# A nanobody against a DUF1488 protein, one substitution at a time

The starting design is a nanobody (VHH) that rests its three binding loops, CDR1 to CDR3, and part of its framework against a DUF1488 domain-containing protein from Pseudomonadota.

Target sequence: MSLASTSPPITAQAAQADSIGYLALTFVGKRLPLQVLRSAAGYYIGTFDDHDGPCSRESFEYFPSRDAAAKALATGAWTQRSHP

Starting design: EVQLVESGGGVVQPGGSLRLSCAASGFTLSDYLMYWYRQAAGIERELIAAIVTEGILRYVDSVKGRFTISRDNSENTMYLQMNSLRAEDTGLYYCARNSRPIGESYDLSEVELSWGQGTLVTVSS

Computed backbone of the complex, before any changes:
């Protein structure tokens, strides 16, 4: 395994590109990118696993549209849930 | 049966240090996601540190740089080294285990925690 293989320098751009779901990593143990997801309650910011489906809801907010959620994700204008 | 027993709490002056231990029995620590929480009087328990997948360590901002989580697999014990203690660090400190082994939970709704009894830390002059 070439694991831990690289230790690239950390930059602001690289850190931003690796926006990983906090609850998914901390409580489910999965490193998954933040994205806009849809539920019956509305759109939210969360994580999704290609094998298992939706993994975590990371935002407190539900948004009325995909565009509203996407704008919130892009600008950071959302509230991170702190526990499951 | 699963047991978590915290120890090492006590009274310490601001700026001081304490090392907490969480002795685990009934399971192998390294197979599970493990946590330290604290609870100040009248407030909800808050997560402060975690050992996550592949031994990666996570901390909340209020303790980052001052607290260090670690484990000794041969002793099946997790530790919390607390340095530069402040009055706001006063509270009950709990260790916790994820209910399922690493890799077995599908999503956040399946997460449950098993808790120790807590050890009291008091930071006062």
């Amino acid at each position: 395994m070439s694991l831990a293989s690289t230790s690239p320098p950390i930059t602001a751009q690289a850190a931003q590109a690796d926006s990983i779901g906090y609850l998914a990593l901390t409580f489910v143990g999965k490193r998954l990118p933040l994205q806009v997801l849809r539920s019956a309650a509305g759109y939210y910011i969360g994580t999704f696993d290609d094998h298992d489906g939706p993994c975590s809801r990371e935002s407190f907010e539900y948004f009325p549209s995909r565009d509203a959620a996407a704008k919130a994700l892009a600008t950071g204008a959302w509230t991170q849930r702190s526990h499951p | 049966e699963v047991q978590l027993v915290e120890s090492g709490g006590g009274v310490v002056q601001p700026g001081g240090s304490l090392r907490l231990s969480c002795a685990a029995s009934g399971f192998t620590l390294s197979d599970y996601l493990m946590y330290w929480y604290r609870q100040a009087a009248g407030i909800e328990r808050e997560l402060i540190a975690a050992i996550v997948t592949e031994g990666i360590l996570r901390y909340v901002d209020s303790v980052k740089g001052r607290f260090t989580i670690s484990r000794d697999n041969s002793e099946n014990t997790m530790y919390l080294q607390m340095n530069s203690l402040r009055a706001e660090d006063t509270g009950l400190y709990y260790c916790a285990r994820n209910s399922r082994p690493i890799g077995e939970s599908y999503d956040l709704s399946e997460v449950e925690l098993s808790w120790g009894q807590g050890t009291l830390v008091t930071v006062s002059s």

Residues are numbered sequentially along each chain, not by an antibody scheme. The binder's Leu33, Tyr35, Leu47, Leu108 and Val111 gather around Phe27 in a target helix. CDR2 lies against the target's Tyr22, Leu25 and Thr26, while CDR3 reaches strand residues around its Cys55.

All structures and outcomes here are computed rather than measured, so real binding may differ. Each trial makes one substitution in the template, meaning the best design so far, and is compared with it.

## CDR3 along the target's helix and strands

What happens when Tyr106 in CDR3 is changed to Asp?

The variant is expected to be a far weaker binder. Tyr106 lies against the target's Asp52, and its backbone forms a hydrogen bond with the target's Lys30. With Asp there is no reliable pose to inspect, but replacing a ring with a negative charge beside Asp52 could well cause repulsion. Tyr106 stays.

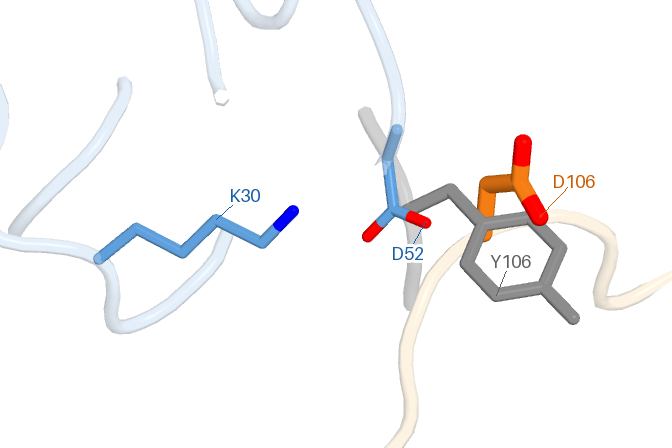
Tyr106 to Asp, laid onto the earlier pose near target Lys30 and Asp52, with the old side chain gray, the new one orange and target residues blue. Dashes in these pictures mark polar contacts in a single prediction; only those that persist from model to model count as bonds in the text.

How does the neighbouring substitution, Asp107 to Thr, fare?

It is predicted to improve binding and enters the template. Both side chains rest on the target's Cys55. Elsewhere, the binder's Tyr106 gains a hydrogen bond to the backbone of target Val28, while its Val52 loses touch with target Leu25. Removing a negative charge near the target's Asp52 may help the loop settle.

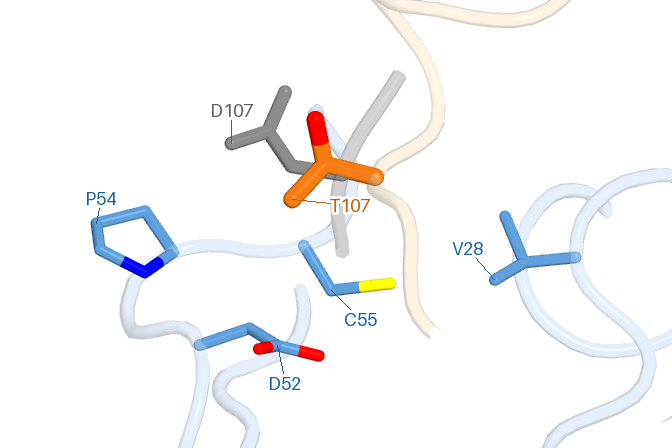
Asp107 to Thr, with target Val28, Asp52, Pro54 and Cys55.

What comes of changing Val111 to Leu, further along CDR3?

This is expected to reduce affinity sharply, so Val remains. Leu keeps Val's contact with the target's Phe27 and also reaches its Pro84, but the pose shifts. The binder's Ser105 and the backbone of Tyr106 gain hydrogen bonds to target Lys30, and Tyr106 loses its bond to target Val28. The longer side chain may push the binder out of a better fit.

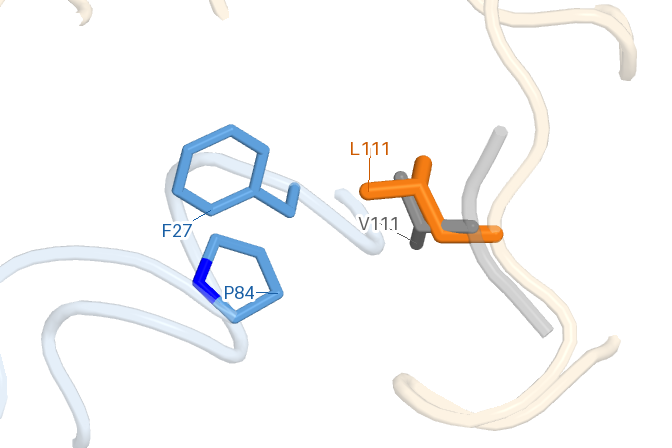
Val111 to Leu, with target Phe27 and Pro84.

## CDR1 and CDR3 around the target's Phe27 and Lys30

What does Leu33 to Met do in CDR1?

The result is expected to be a stronger binder and becomes the template. In the preceding template Leu touches the target's Phe27, whereas Met lies against its Val28 and Gly29. The binder's Val111 also gains contact with target Pro84, though its Thr53 loses a hydrogen bond to the Gly29 backbone. Flexible, unbranched Met may follow the end of the helix more easily in this setting.

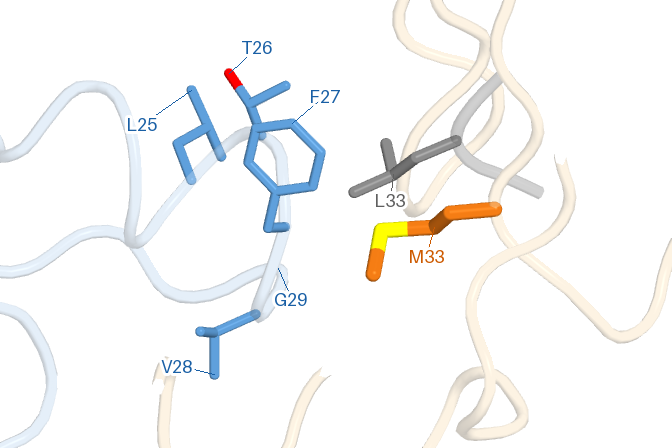
Leu33 to Met, with the target stretch from Leu25 to Gly29.

How does the design respond to Asn98 to Trp in CDR3?

The substitution is predicted to be severely damaging and is dropped. Asn98 makes a hydrogen bond to the backbone of the target's Phe27. The Trp variant cannot be placed with confidence; a plausible reading is that its large ring neither fits the space nor reproduces the small amide's bond.

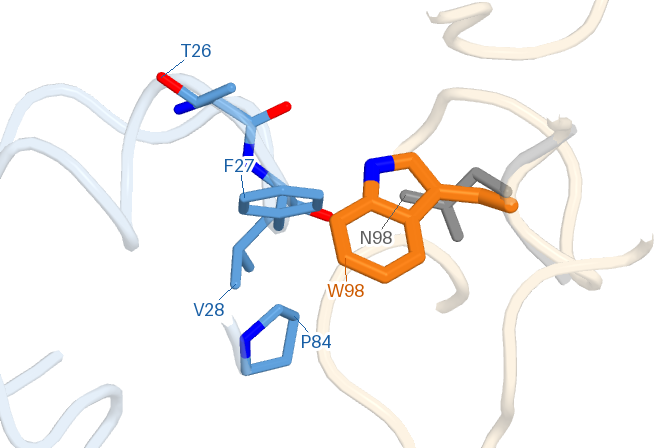
Asn98 to Trp, laid onto the earlier pose beside target Thr26, Phe27, Val28 and Pro84.

What about Leu113 to Asn, near the end of CDR3?

It is predicted to impair binding greatly, and Leu is kept. Leu113 only grazes the target's Phe27, and the variant has no dependable pose, so the contacts do not explain the loss. Perhaps this nonpolar side chain supports the shape of CDR3 from within the nanobody.

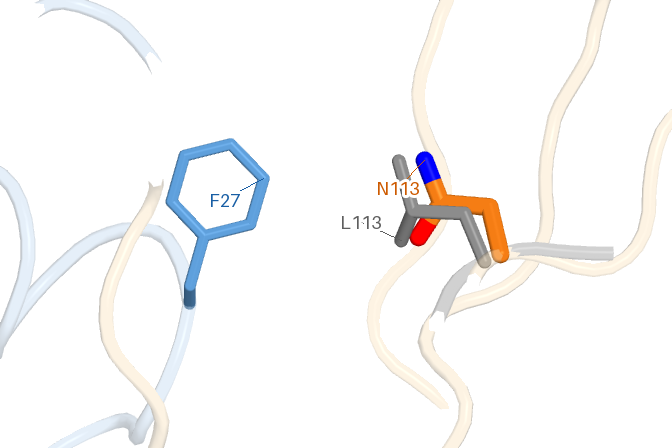
Leu113 to Asn, laid onto the earlier pose beside target Phe27.

What follows from changing Asn98 to Pro?

This variant is expected to be a much weaker binder, leaving Asn in place. The hydrogen bond to the backbone of target Phe27 disappears, and Pro makes no consistent contact with the target. Pro may also distort the loop, but together with the Trp result this suggests that Asn's particular size and bonding matter.

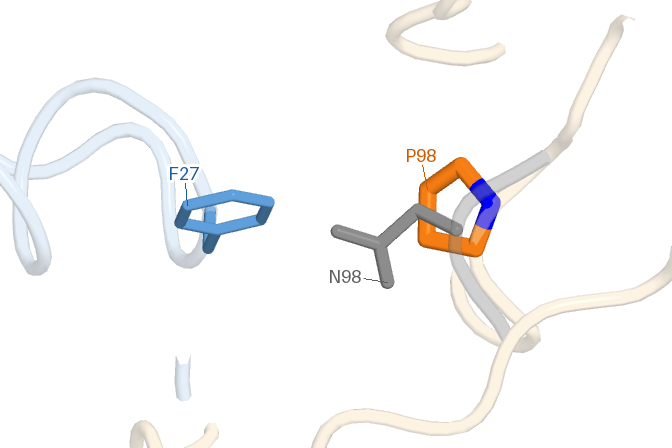
Asn98 to Pro, with target Phe27.

What is the effect of Ser105 to Pro, midway along CDR3?

It is expected to reduce affinity by a wide margin and is not carried forward. Ser105 forms hydrogen bonds with the target's Lys30 and Asp52, whereas Pro merely brushes Asp52. The binder's Val111 also loses contact with target Pro84. Having neither a hydroxyl nor a backbone NH, Pro seems poorly suited to this charged patch.

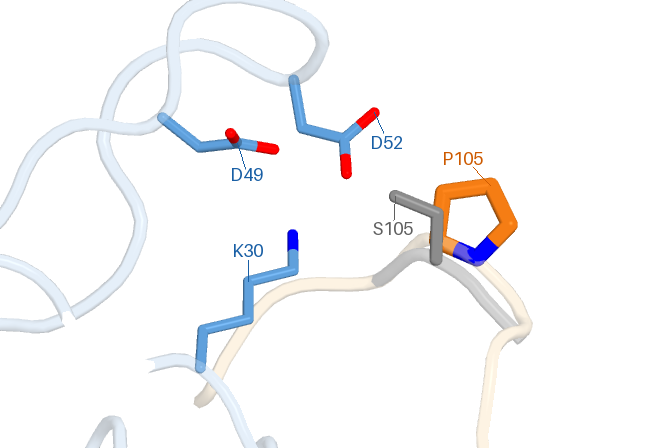
Ser105 to Pro, with target Lys30, Asp49 and Asp52.

## The CDR2 and CDR3 sides of the interface

How does Arg58 to Ile in CDR2 turn out?

The substitution is expected to enhance affinity, and it joins Thr107 and Met33 in the template. Arg lies against the target's Tyr22 and Leu25 and makes a hydrogen bond to its Thr26. Ile gives up that bond but contacts all of these residues, as well as target Ile10. Next door, the binder's Tyr59 gains a backbone-to-backbone hydrogen bond with Ile10. A compact hydrophobic side chain probably suits this largely nonpolar patch and lets the backbones approach.

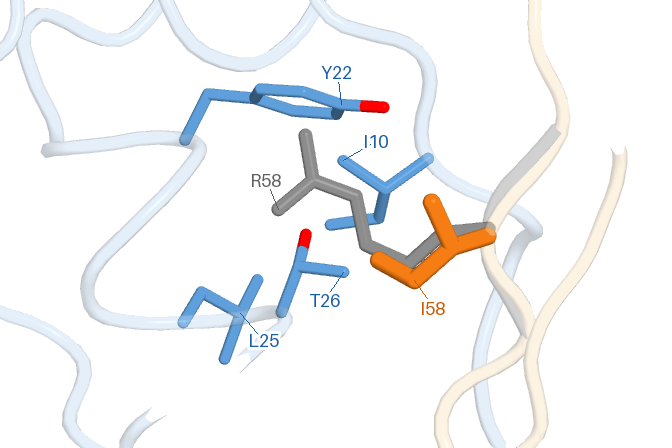
Arg58 to Ile, with the old binder laid onto the new pose near target Ile10, Tyr22, Leu25 and Thr26.

What happens in CDR3 with Leu108 to Pro?

The change is predicted to be highly damaging, so the template stands. Leu108 nestles among the target's Leu23, Phe27, Val28, Ser56 and Pro84, and its backbone forms a hydrogen bond with that of Cys55. Pro is left with a glancing touch on target Pro54, and the binder's Thr107 loses Cys55 too. Packing and backbone bonding vanish together, so this trial cannot separate their roles.

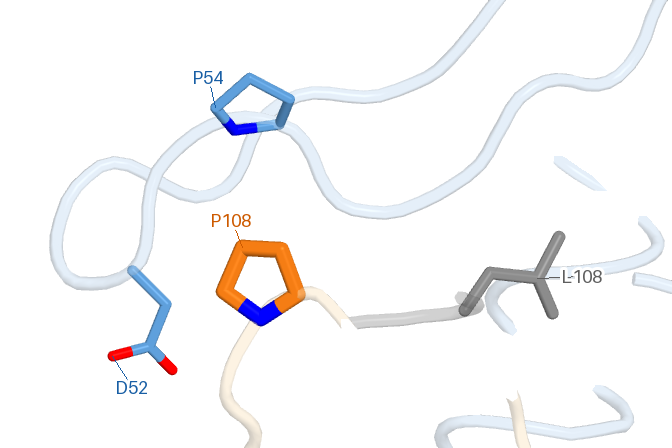
Leu108 to Pro, with the old binder laid onto the new pose near target Asp52 and Pro54.

What does Leu57 to Ile do in CDR2?

It is predicted to be tolerated, with no clear gain, and Leu stays. Either residue rests on the target's Pro9 and makes a backbone-to-backbone hydrogen bond with its Ile10. That bond uses no side-chain atoms, which may be why the change in branching matters little.

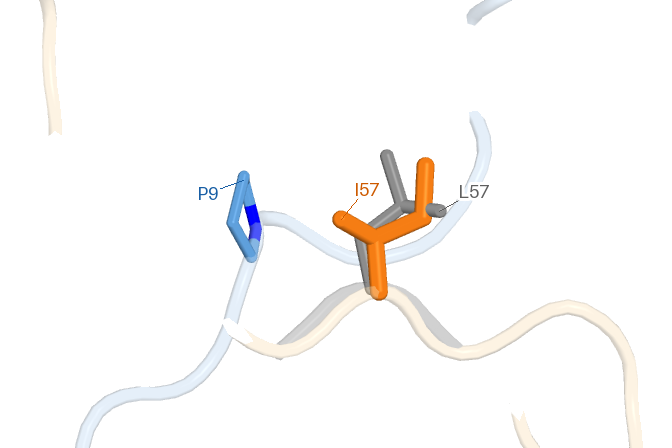
Leu57 to Ile, with target Pro9.

How does Val111 to Ile in CDR3 compare with the template?

The variant is expected to be a weaker binder and is set aside. Val touches the target's Phe27 and Pro84, while Ile retains only Phe27. Ile and Leu are each one carbon larger than Val and both fare worse, which points to limited room here.

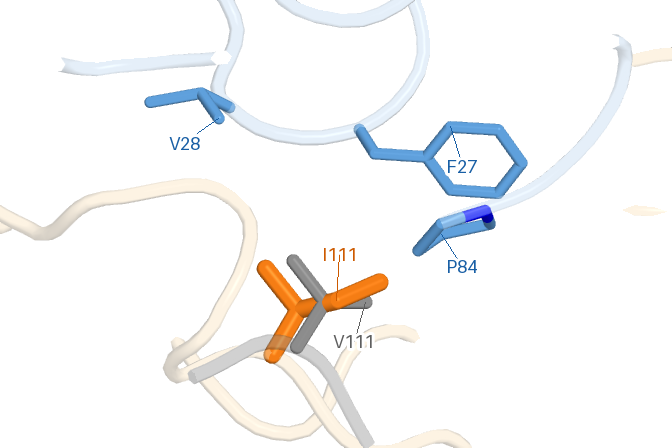
Val111 to Ile, with target Phe27, Val28 and Pro84.

## The three loops around the target's Leu25 to Gly29

What happens if CDR1 goes back from Met33 to Leu?

The reversal is expected to leave affinity about the same, and Met is retained. In this template Met touches the target's Phe27, Val28 and Gly29, and Leu keeps all but Gly29. The binder's Ile58 also loses contact with target Thr26, and its Ser105 loses the bond to target Lys30. Met's earlier advantage does not recur with Ile58 present, so it may depend on the surrounding design.

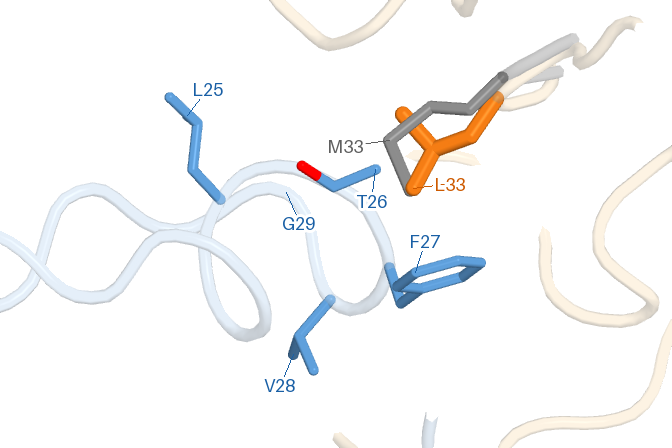
Met33 to Leu, with the target stretch from Leu25 to Gly29.

What comes of Thr53 to Ser in CDR2?

Predicted binding is essentially unchanged, so Thr remains. Both residues sit against the target's Gly29, and Ser adds a hydrogen bond to its backbone. The new bond may do little more than replace one with water.

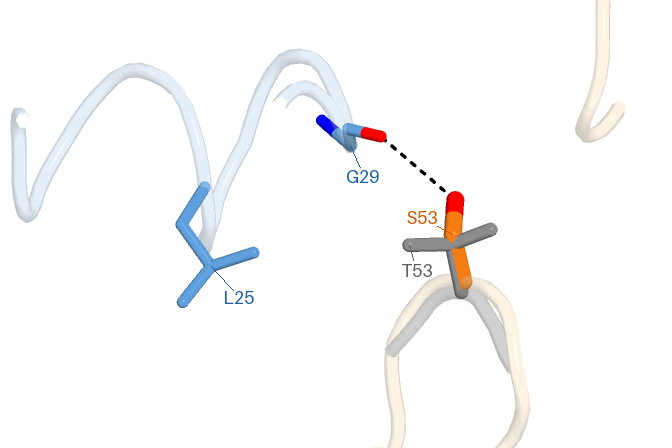
Thr53 to Ser, with target Leu25 and Gly29.

How does Ile56 to Val, in the same loop, fare?

It is predicted to be tolerated, without displacing the template. Ile lies against the target's Ile10 and Leu25, whereas the shorter Val only skims its Ile10 and Arg31. The packing lost here apparently contributes little.

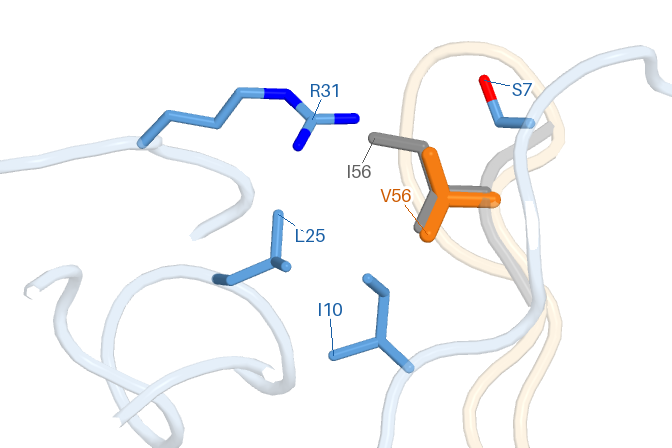
Ile56 to Val, with target Ser7, Ile10, Leu25 and Arg31.

What is the effect of Leu108 to Asn in CDR3?

This is predicted to impair binding severely, and Leu is kept. Asn preserves the backbone hydrogen bond with the target's Cys55 and still touches its Ser56 and Pro84, but loses Leu23, Phe27 and Val28. Pro loses those same hydrophobic partners, which suggests that covering them is essential and that the backbone bond alone is not enough.

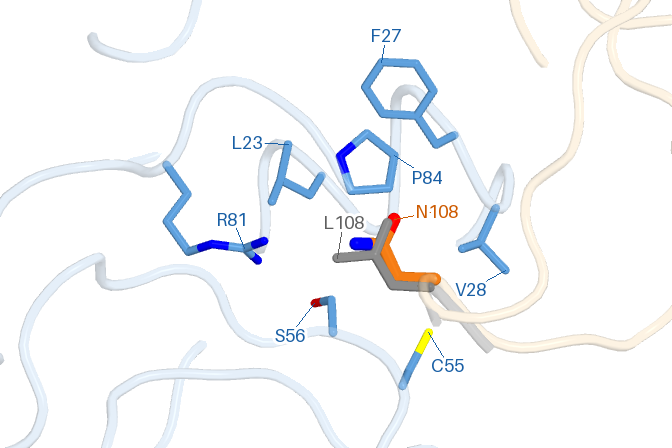
Leu108 to Asn, with target Leu23, Phe27, Val28, Cys55, Ser56, Arg81 and Pro84.

What does Val52 to Arg do in CDR2?

It is expected to reduce affinity and is not adopted. Val rests on the target's Thr26, and Arg trades that contact for a hydrogen bond to the backbone of target Gly29. The binder's Met33 gains Thr26 but loses the target's Val28 and Gly29, and its Thr53 also loses Gly29. The long, charged side chain seems to unsettle more packing than its bond repays.

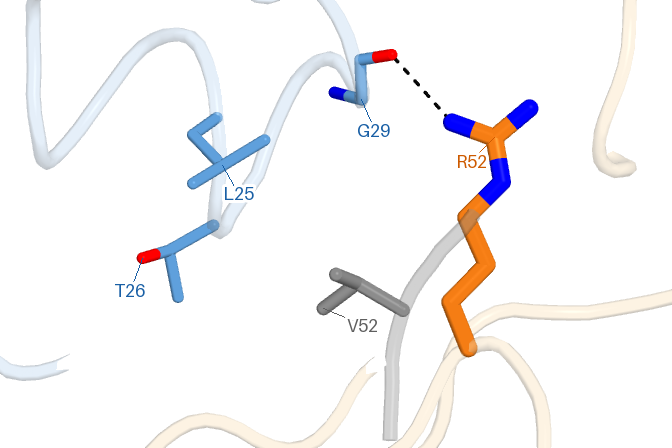
Val52 to Arg, with target Leu25, Thr26 and Gly29.

## The whole interface

The best design overall carries Leu33 to Met, Arg58 to Ile and Asp107 to Thr. It is expected to be a much stronger binder than the starting design, and its interface is modelled with confidence.

Final design: EVQLVESGGGVVQPGGSLRLSCAASGFTLSDYMMYWYRQAAGIERELIAAIVTEGILIYVDSVKGRFTISRDNSENTMYLQMNSLRAEDTGLYYCARNSRPIGESYTLSEVELSWGQGTLVTVSS

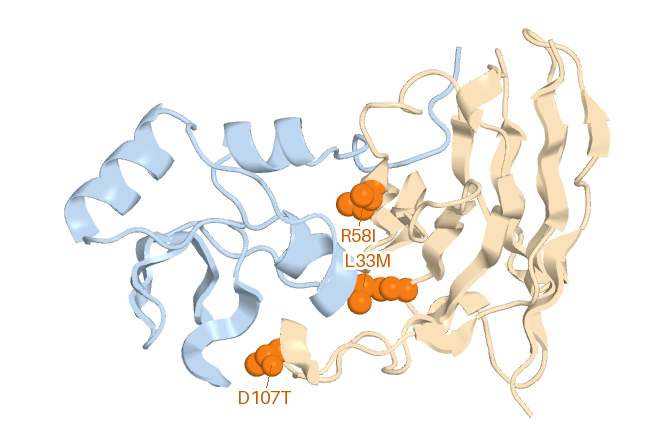
The final complex, with the target pale blue, the binder pale orange and the side chains that differ from the start as orange spheres.

What does this target want from a binder?

The predictions favor a close hydrophobic fit around the target's Phe27. On the binder, that means Leu at 108, a side chain no larger than Val at 111, and Met or Leu at 33. Tyr35 and Leu47 line the same site, though no trial tests them. In CDR3, the predictions also favor small hydrogen-bonding residues, Asn98 and Ser105, along with aromatic Tyr106, neutral Thr107 and nonpolar Leu113.

In CDR2 they favor hydrophobic Ile58 against the target's Ile10, Tyr22 and Leu25, flanked by backbone bonds from the binder's Leu57 and Tyr59 to Ile10. Binder positions 53, 56 and 57 accept conservative substitutions.

The predictions weigh against Pro at binder positions 98, 105 and 108, Asp at 106 or 107, and Asn in place of Leu108 or Leu113. They also disfavor the larger side chains tried at 52, 98 and 111, even where these bring a new contact.